The target is a DUF1257 domain-containing protein from Leptolyngbyaceae.

Target sequence: MPPRGHFSTLRTPITDPQLLILSLEQLGLTVEREGDVRGLGQTVKADVVAVLKGDYDIGWSRNADGGFDMIADLWGLSKFQNHEELIKSIYSQYKQNASLI

Starting nanobody, numbered sequentially along the chain: EVQLAESGGGLVEPGGSLRLSCAASGRDIRYDVMGWGRQAPGKQRELVATISFNGRTHYVDSVKGRFTISRDNAKNTVYLQMNSLKPEDTAVYYCNAWGFDIETGLVNSWGQGTQVTVSS

A model of the two together, with the target as the first chain:
């Protein structure tokens, strides 16, 4: 029986999708809009996708409150130590960009 | 910063039950993705169960139908009810939280673990 991924949704303080995209691009990440987020054995749709080199991506989708939720196979990502640091870097870059405007 | 404290582990016979608790402090976990992982000797830590802020749950196939994750946001606590325990369930069980901290952004936190031993 093939293993299946478990996508989790995590509320974030991100509110500006253009700043998010800029931040991802500044970190050298490939960005897709309205794309697929890869996880173990399945995908889900998100408004903004950071396409990572491994088998796991990170997505963000607008929530009912107007902000963005992060969508990912968090347990799959957590198996790779550098992905946790990458997620922290994305948030830090976003905050830095938001403070300049 | 969230602090996670597991309890409720112990020695149990096959077929028995245990209820693990994970008390969180230092942050309100209402919007976190909470979970349980486990690590048997000589093996990598594996997912057991997760619960999202909206109550959606997921389980690894080996525990589905036997284990139940739940949360009580008023007590800032997550539970794992483990029924029909098997020797294969013997491991250290760790509570896990993914959430946002105001200082550092997205944080993946683990507790210190509680030992569950199922002996025949």
């Amino acid at each position: 029986m093939p293993p299946r991924g478990h996508f989790s949704t995590l509320r974030t303080p991100i509110t500006d999708p253009q700043l998010l995209i800029l931040s991802l691009e500044q970190l050298g990440l490939t960005v897709e809009r309205e794309g697929d987020v890869r996880g173990l054995g399945q995908t889900v749709k998100a408004d903004v996708v950071a396409v990572l080199k491994g088998d796991y991506d990170i997505g963000w989708s607008r929530n009912a409150d107007g902000g963005f939720d992060m969508i990912a196979d968090l347990w799959g990502l957590s198996k790779f130590q550098n992905h946790e640091e990458l997620i922290k870097s994305i948030y830090s870059q976003y905050k830095q960009n938001a403070s300049l405007i | 910063e969230v602090q996670l404290a597991e309890s409720g582990g112990g020695l149990v016979e096959p077929g028995g039950s245990l209820r693990l608790s994970c008390a969180a402090s230092g942050r309100d976990i209402r919007y976190d993705v909470m979970g349980w992982g486990r690590q048997a000797p000589g093996k990598q830590r594996e997912l057991v169960a997760t619960i999202s802020f909206n109550g959606r749950t997921h389980y690894v196939d080996s525990v589905k139908g036997r284990f139940t994750i739940s949360r009580d946001n008023a007590k800032n606590t997550v539970y794992l009810q483990m029924n029909s325990l098997k020797p294969e369930d013997t491991a250290v069980y760790y509570c896990n939280a993914w959430g946002f901290d105001i200082e550092t952004g997205l944080v993946n936190s683990w507790g210190q673990g509680t030992q569950v031993t199922v002996s025949s």

All structures and binding effects described here are computed rather than measured.

## Variant 1: Tyr59Val

Under Tyr59Val, in the binder's CDR2, predicted binding is essentially unaffected. The starting design has no reliable docked position, and the valine finds no consistent contact with the target. The starting design remains the template, the best design so far, on which each edit is made.

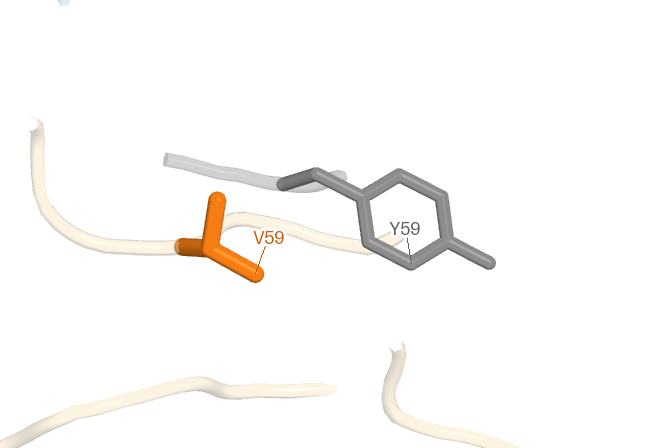
Tyr59Val, with no target residue near enough to draw; close-ups show the old side chain in gray, the new in orange and target residues in blue. Here and below, any dashes link polar atoms that lie close in one sampled model; the discussion ignores those that don't recur across predictions.

## Variant 2: Phe53Leu

Scoring of Phe53Leu, also in CDR2, places its predicted binding far above the template's. The binder now docks in a defined way. Leu53 lies against the target's strand residues Thr9, Leu10 and Arg11, and its backbone hydrogen-bonds to that of Thr9. Leucine may fit this strand more easily than phenylalanine, although there are no earlier contacts to compare. This variant becomes the template.

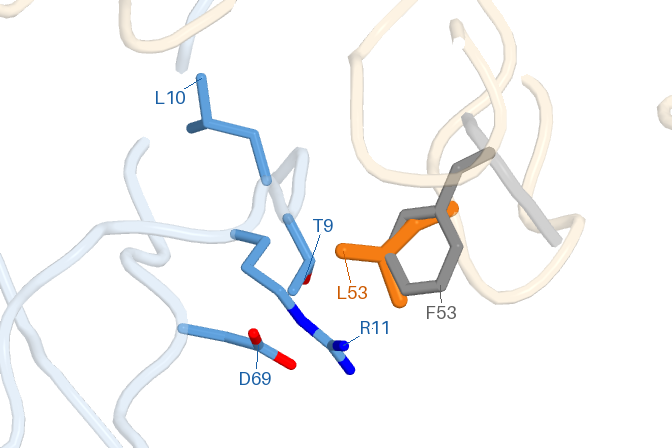
Phe53Leu beside target Thr9, Leu10, Arg11 and Asp69.

## Variant 3: His58Tyr

His58Tyr is predicted to be a severe impairment. In CDR2, His58 touches the target's His6 and Trp75 and hydrogen-bonds to the backbone of Phe7; tyrosine keeps only the His6 contact. The binder also loses hydrogen bonds from Thr50 to Trp75 and from Leu53 to Thr9, along with the packing of Ser52 on Thr9. The longer side chain probably displaces the loop. His58 stays.

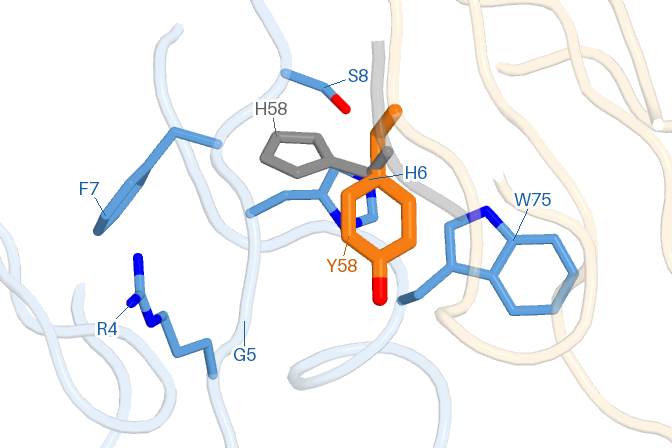
His58Tyr with target His6, Phe7, Trp75 and nearby residues.

## Variant 4: Phe100Gln

The predicted result of Phe100Gln is a large setback. Phe100, in CDR3, rests in a mostly hydrophobic patch formed by the target's Leu10, Thr12, Pro13, Met70, Ile87 and Tyr91. With glutamine, the binder no longer docks reliably, plausibly because burying a polar amide there is costly. The template is unchanged.

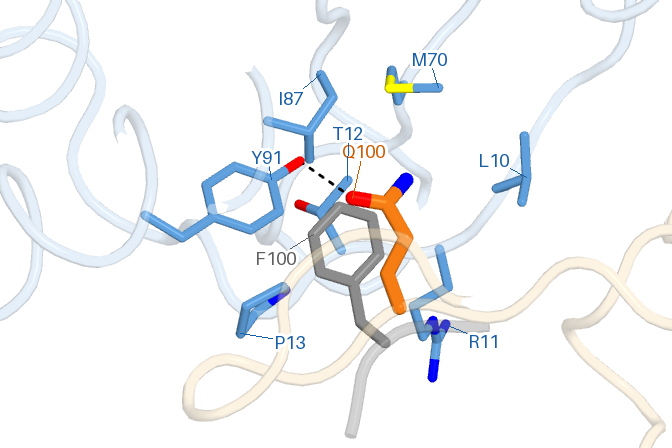
Phe100Gln among target Leu10, Pro13, Met70, Ile87 and Tyr91.

## Variant 5: Gly105Arg

Gly105Arg leaves the binder's modelled hold on the target looser. Gly105, in CDR3, grazes the target's Tyr91, whereas arginine has no lasting partner. The binder's Val33 gains contact with Thr9, Phe100 with Arg11 and Thr104 with Pro13. However, Phe100 leaves Met70 and Ile87, and Ile102 loses its backbone hydrogen bond to Tyr91. The loop may need glycine's small size or flexibility, and Gly105 is retained.

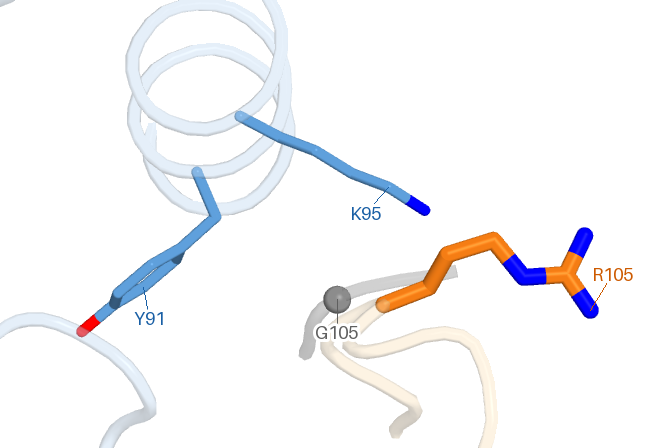
Gly105Arg near target Tyr91 and Lys95.

## Variant 6: Tyr59Thr and Phe100Leu

Under Tyr59Thr with Phe100Leu, predicted binding is much worse. Tyr59 only brushes the target's His6 and Trp75, while Phe100 occupies the hydrophobic patch. With both replaced, no dependable complex emerges. The contacts cast suspicion on position 100, but this pair cannot separate the two effects. Neither edit is kept.

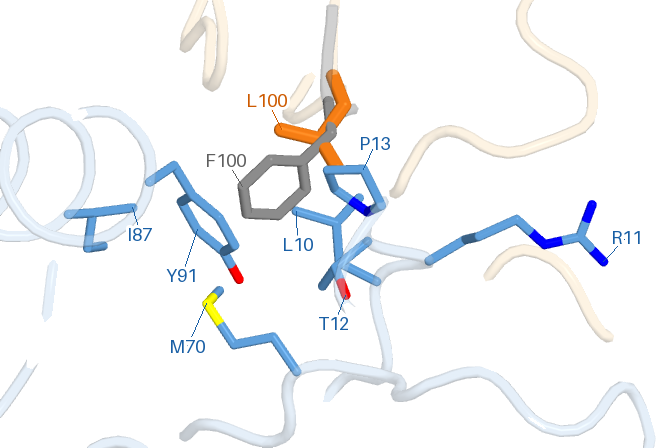
Phe100Leu with target Leu10, Pro13, Met70, Ile87 and Tyr91.

## Variant 7: Tyr31Gly

The prediction for Tyr31Gly places it above the template. Tyr31, in CDR1, packs against the target's Arg11, and the two backbones share a hydrogen bond. Glycine gives up the packing but keeps the bond. Losing a contact does not explain the gain; perhaps glycine's flexible backbone meets the strand with less strain. This variant is the new template.

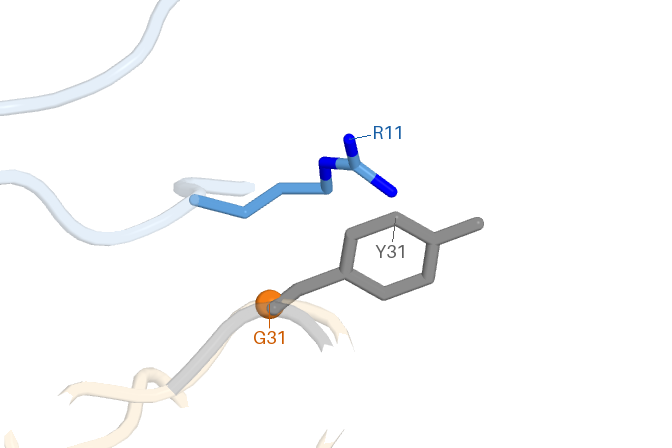
Tyr31Gly beside target Arg11.

## Variant 8: Asp32Leu and Phe100Tyr

Asp32Leu with Phe100Tyr is a probable major impairment of binding. Asp32, in CDR1, lies at the edge of the target's Leu10, and Phe100 covers the hydrophobic patch. The edited binder has no trustworthy docked position. Tyrosine's hydroxyl may be hard to bury, or leucine may disturb CDR1, and the two causes cannot be distinguished. Both edits are dropped.

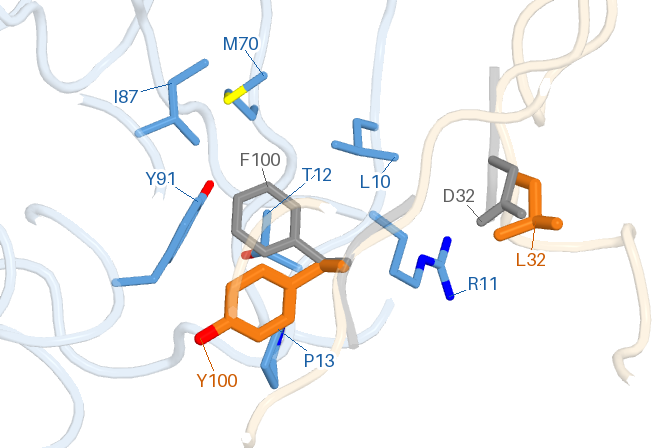
Phe100Tyr and Asp32Leu with target Leu10, Pro13, Tyr91 and their neighbors.

## Variant 9: His58Asn

His58Asn amounts to a neutral change in predicted binding. Asparagine preserves the packing on the target's His6 and Trp75. It also hydrogen-bonds to the Phe7 backbone, as histidine does in the earlier template but not in this one. The small amide appears to be an adequate substitute, though the bond brings no clear gain. The template keeps His58.

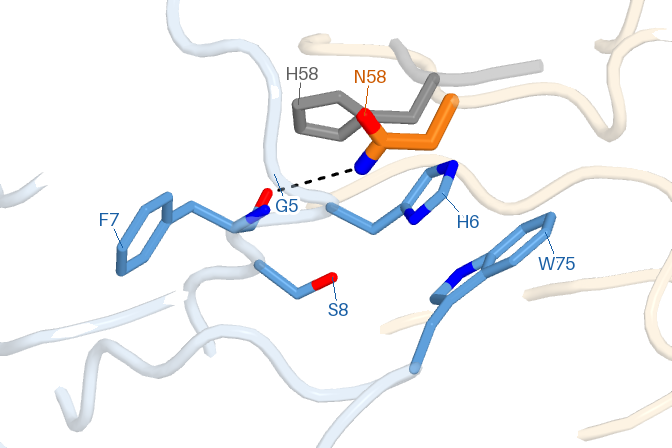
His58Asn with target His6, Phe7, Trp75 and nearby residues.

## Variant 10: Phe100Leu

Phe100Leu alone leaves the predicted hold far looser. Leucine still touches the target's Leu10, Thr12, Pro13 and Tyr91, but not Met70 or Ile87. Further along CDR3, the backbone hydrogen bonds from Ile102 to Tyr91 and from Glu103 to Lys95 disappear. Hydrophobicity by itself is evidently insufficient here, and this edit could account for the result of variant 6. Phe100 stays.

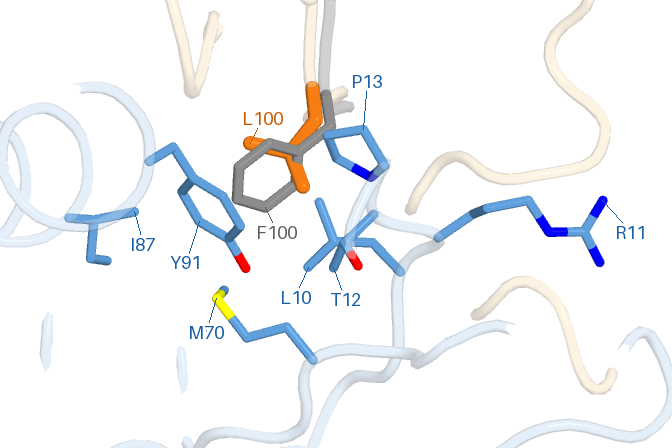
Phe100Leu among target Leu10, Thr12, Pro13, Met70, Ile87 and Tyr91.

## Variant 11: His58Asn and Phe100Val

Under His58Asn with Phe100Val, binding is predicted to be better. Asn58 again bonds to the target's Phe7 backbone. Val100 keeps the same partners as leucine, and the same two CDR3 hydrogen bonds are lost, as is the contact of binder Trp98 with target Glu84. This time, however, Ile102 gains packing on the helix residues Tyr91 and Lys95, and Glu103 on Lys95.

Because His58Asn alone is neutral, the gain probably involves valine, although it may require both edits. Valine branches close to the backbone, which may let CDR3 settle against the helix in a way leucine does not. Both edits enter the template.

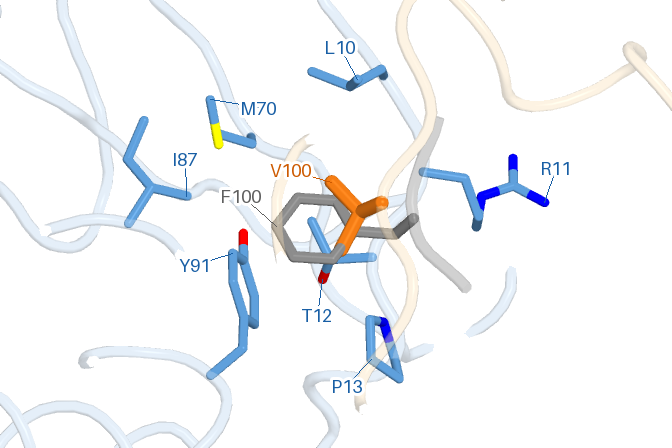
Phe100Val among target Leu10, Thr12, Pro13, Met70, Ile87 and Tyr91.

## Variant 12: Tyr59Ala and Gly105Arg

Scoring puts the predicted binding of Tyr59Ala with Gly105Arg below the template's. Alanine, like tyrosine, just reaches the target's His6 and Trp75, while arginine loses glycine's light contact with Lys88 and Tyr91. Val33 and Thr104 gain packing, and Glu103 recovers its bond to Lys95, but Val100 leaves Leu10 and Ile102 leaves Pro13 and Tyr91. Given variant 5, arginine is the likelier cause. Neither edit is carried forward.

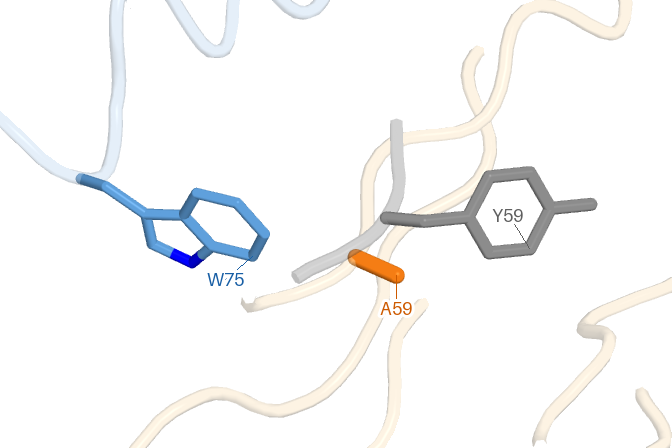
Tyr59Ala near target Trp75.

## Variant 13: Asp32Gln

Asp32Gln is a probable wash for binding. Both side chains make only marginal contact with the target's Leu10, so the negative charge seems to matter little at this position. The template retains Asp32.

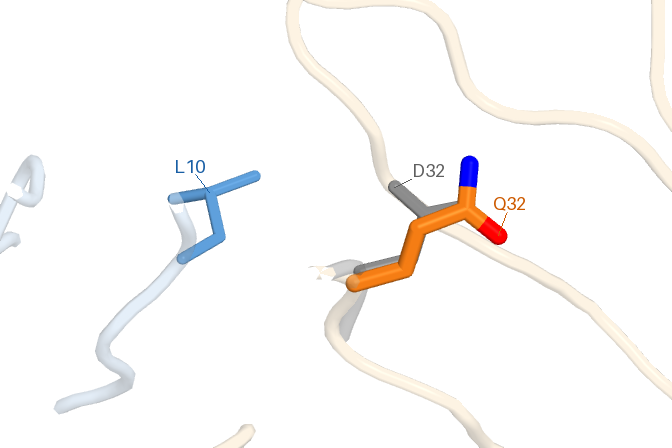
Asp32Gln beside target Leu10.

## Variant 14: Gly31Asp

The computed result of Gly31Asp is a setback. Aspartate keeps the backbone hydrogen bond to the target's Arg11 and adds both packing and a salt bridge with it. Elsewhere, binder Trp98 gains contact with Ser78, while Ile102 loses Tyr91. The local contacts do not explain the decline, though exposed salt bridges often contribute little. Glycine outperforms both tyrosine and aspartate, suggesting that backbone freedom matters more here, and it stays.

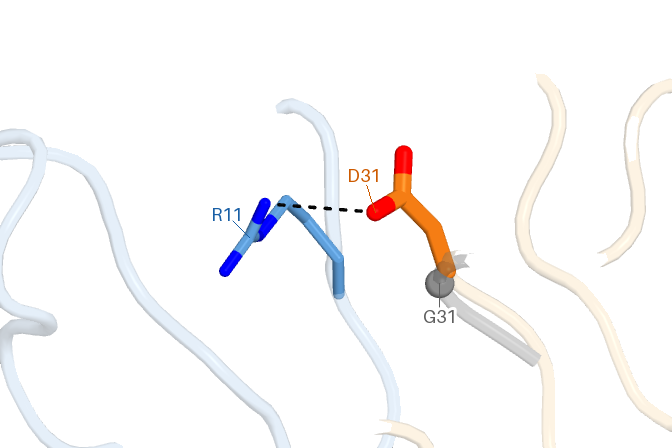
Gly31Asp beside target Arg11.

## Variant 15: Asn58Leu

Asn58Leu is expected to loosen the binder's hold. Leucine is similar in size to asparagine and still packs against the target's His6 and Trp75, but its side chain cannot hydrogen-bond to the Phe7 backbone. Setting a nonpolar group beside that polar backbone is the likely cost. Asn58 is retained.

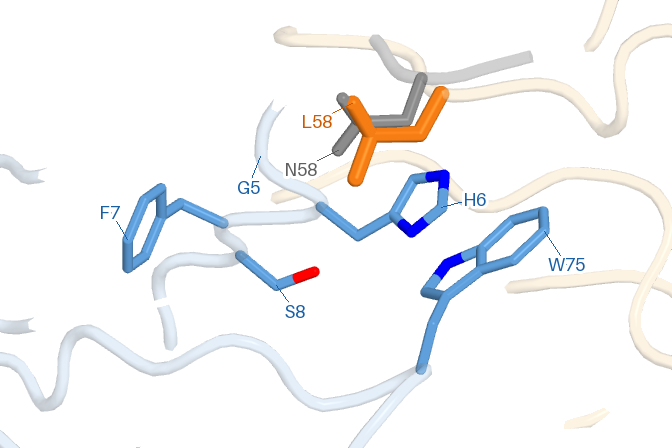
Asn58Leu with target His6, Phe7, Trp75 and nearby residues.

## Variant 16: Leu53Tyr and Trp98Phe

Under Leu53Tyr with Trp98Phe, predicted binding is about the same. Tyr53 preserves leucine's strand contacts and adds packing and a hydrogen bond with the target's Asp69. Phe98, in CDR3, keeps Leu74 and gains Leu10. The binder's Leu106 also reaches Glu84 and Lys88, and Asn108 bonds to Glu84. Against this, Val33 loses its packing on Leu74, Ile102 on Tyr91 and Glu103 on Lys95. These changes may cancel, and neither edit can be judged alone. The template stands.

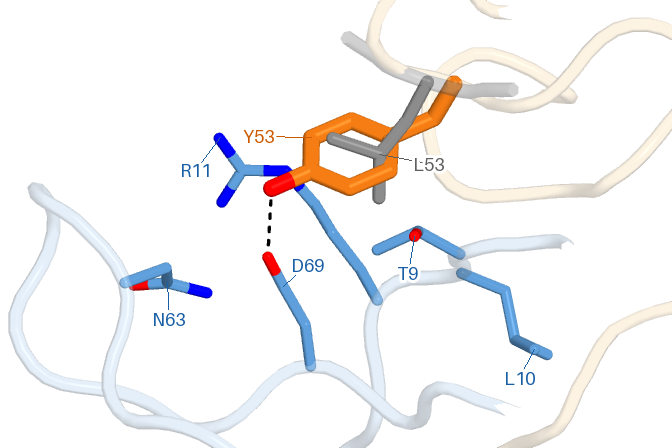
Leu53Tyr with target Thr9, Leu10, Arg11, Asn63 and Asp69.

## The final design

The best design is variant 11, which carries Tyr31Gly, Phe53Leu, His58Asn and Phe100Val. It has a confidently modelled interface and is predicted to bind far better than the starting nanobody.

Final sequence: EVQLAESGGGLVEPGGSLRLSCAASGRDIRGDVMGWGRQAPGKQRELVATISLNGRTNYVDSVKGRFTISRDNAKNTVYLQMNSLKPEDTAVYYCNAWGVDIETGLVNSWGQGTQVTVSS

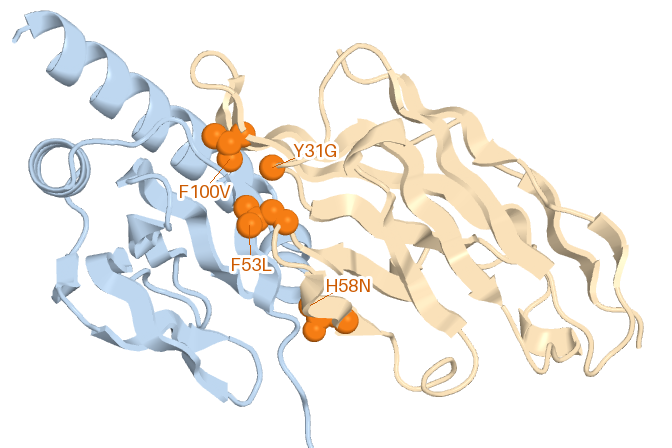
The final complex, with the target in pale blue, the binder in pale orange and side chains that differ from the start as orange spheres.

The predictions favor a binder that hydrogen-bonds to the backbone of the target's strand from Phe7 to Arg11, here through Gly31, Ser52, Leu53 and Asn58. Position 31 does best as glycine, and position 58 with a compact polar side chain, asparagine or histidine. Position 53 prefers leucine to phenylalanine, although tyrosine is tolerated alongside Phe98.

Packing completes the modelled interface. The binder's Leu47, Thr50 and Val60 surround target Trp75, with Thr50 also hydrogen-bonding to it, while Val33 and Trp98 meet Leu74. Position 100 needs a nonpolar residue of suitable shape against Leu10, Pro13 and Tyr91: phenylalanine or, best so far, valine paired with Asn58. Ile102 lies on Pro13, Tyr91 and Lys95, Glu103 forms a salt bridge with Lys95, and Leu106 covers Met70 and Ile87.

The predictions disfavor tyrosine or aspartate at 31, tyrosine or leucine at 58, glutamine or leucine at 100, and arginine in place of Gly105. They reward added contacts less consistently than side chains that appear to let the loops sit well on the target.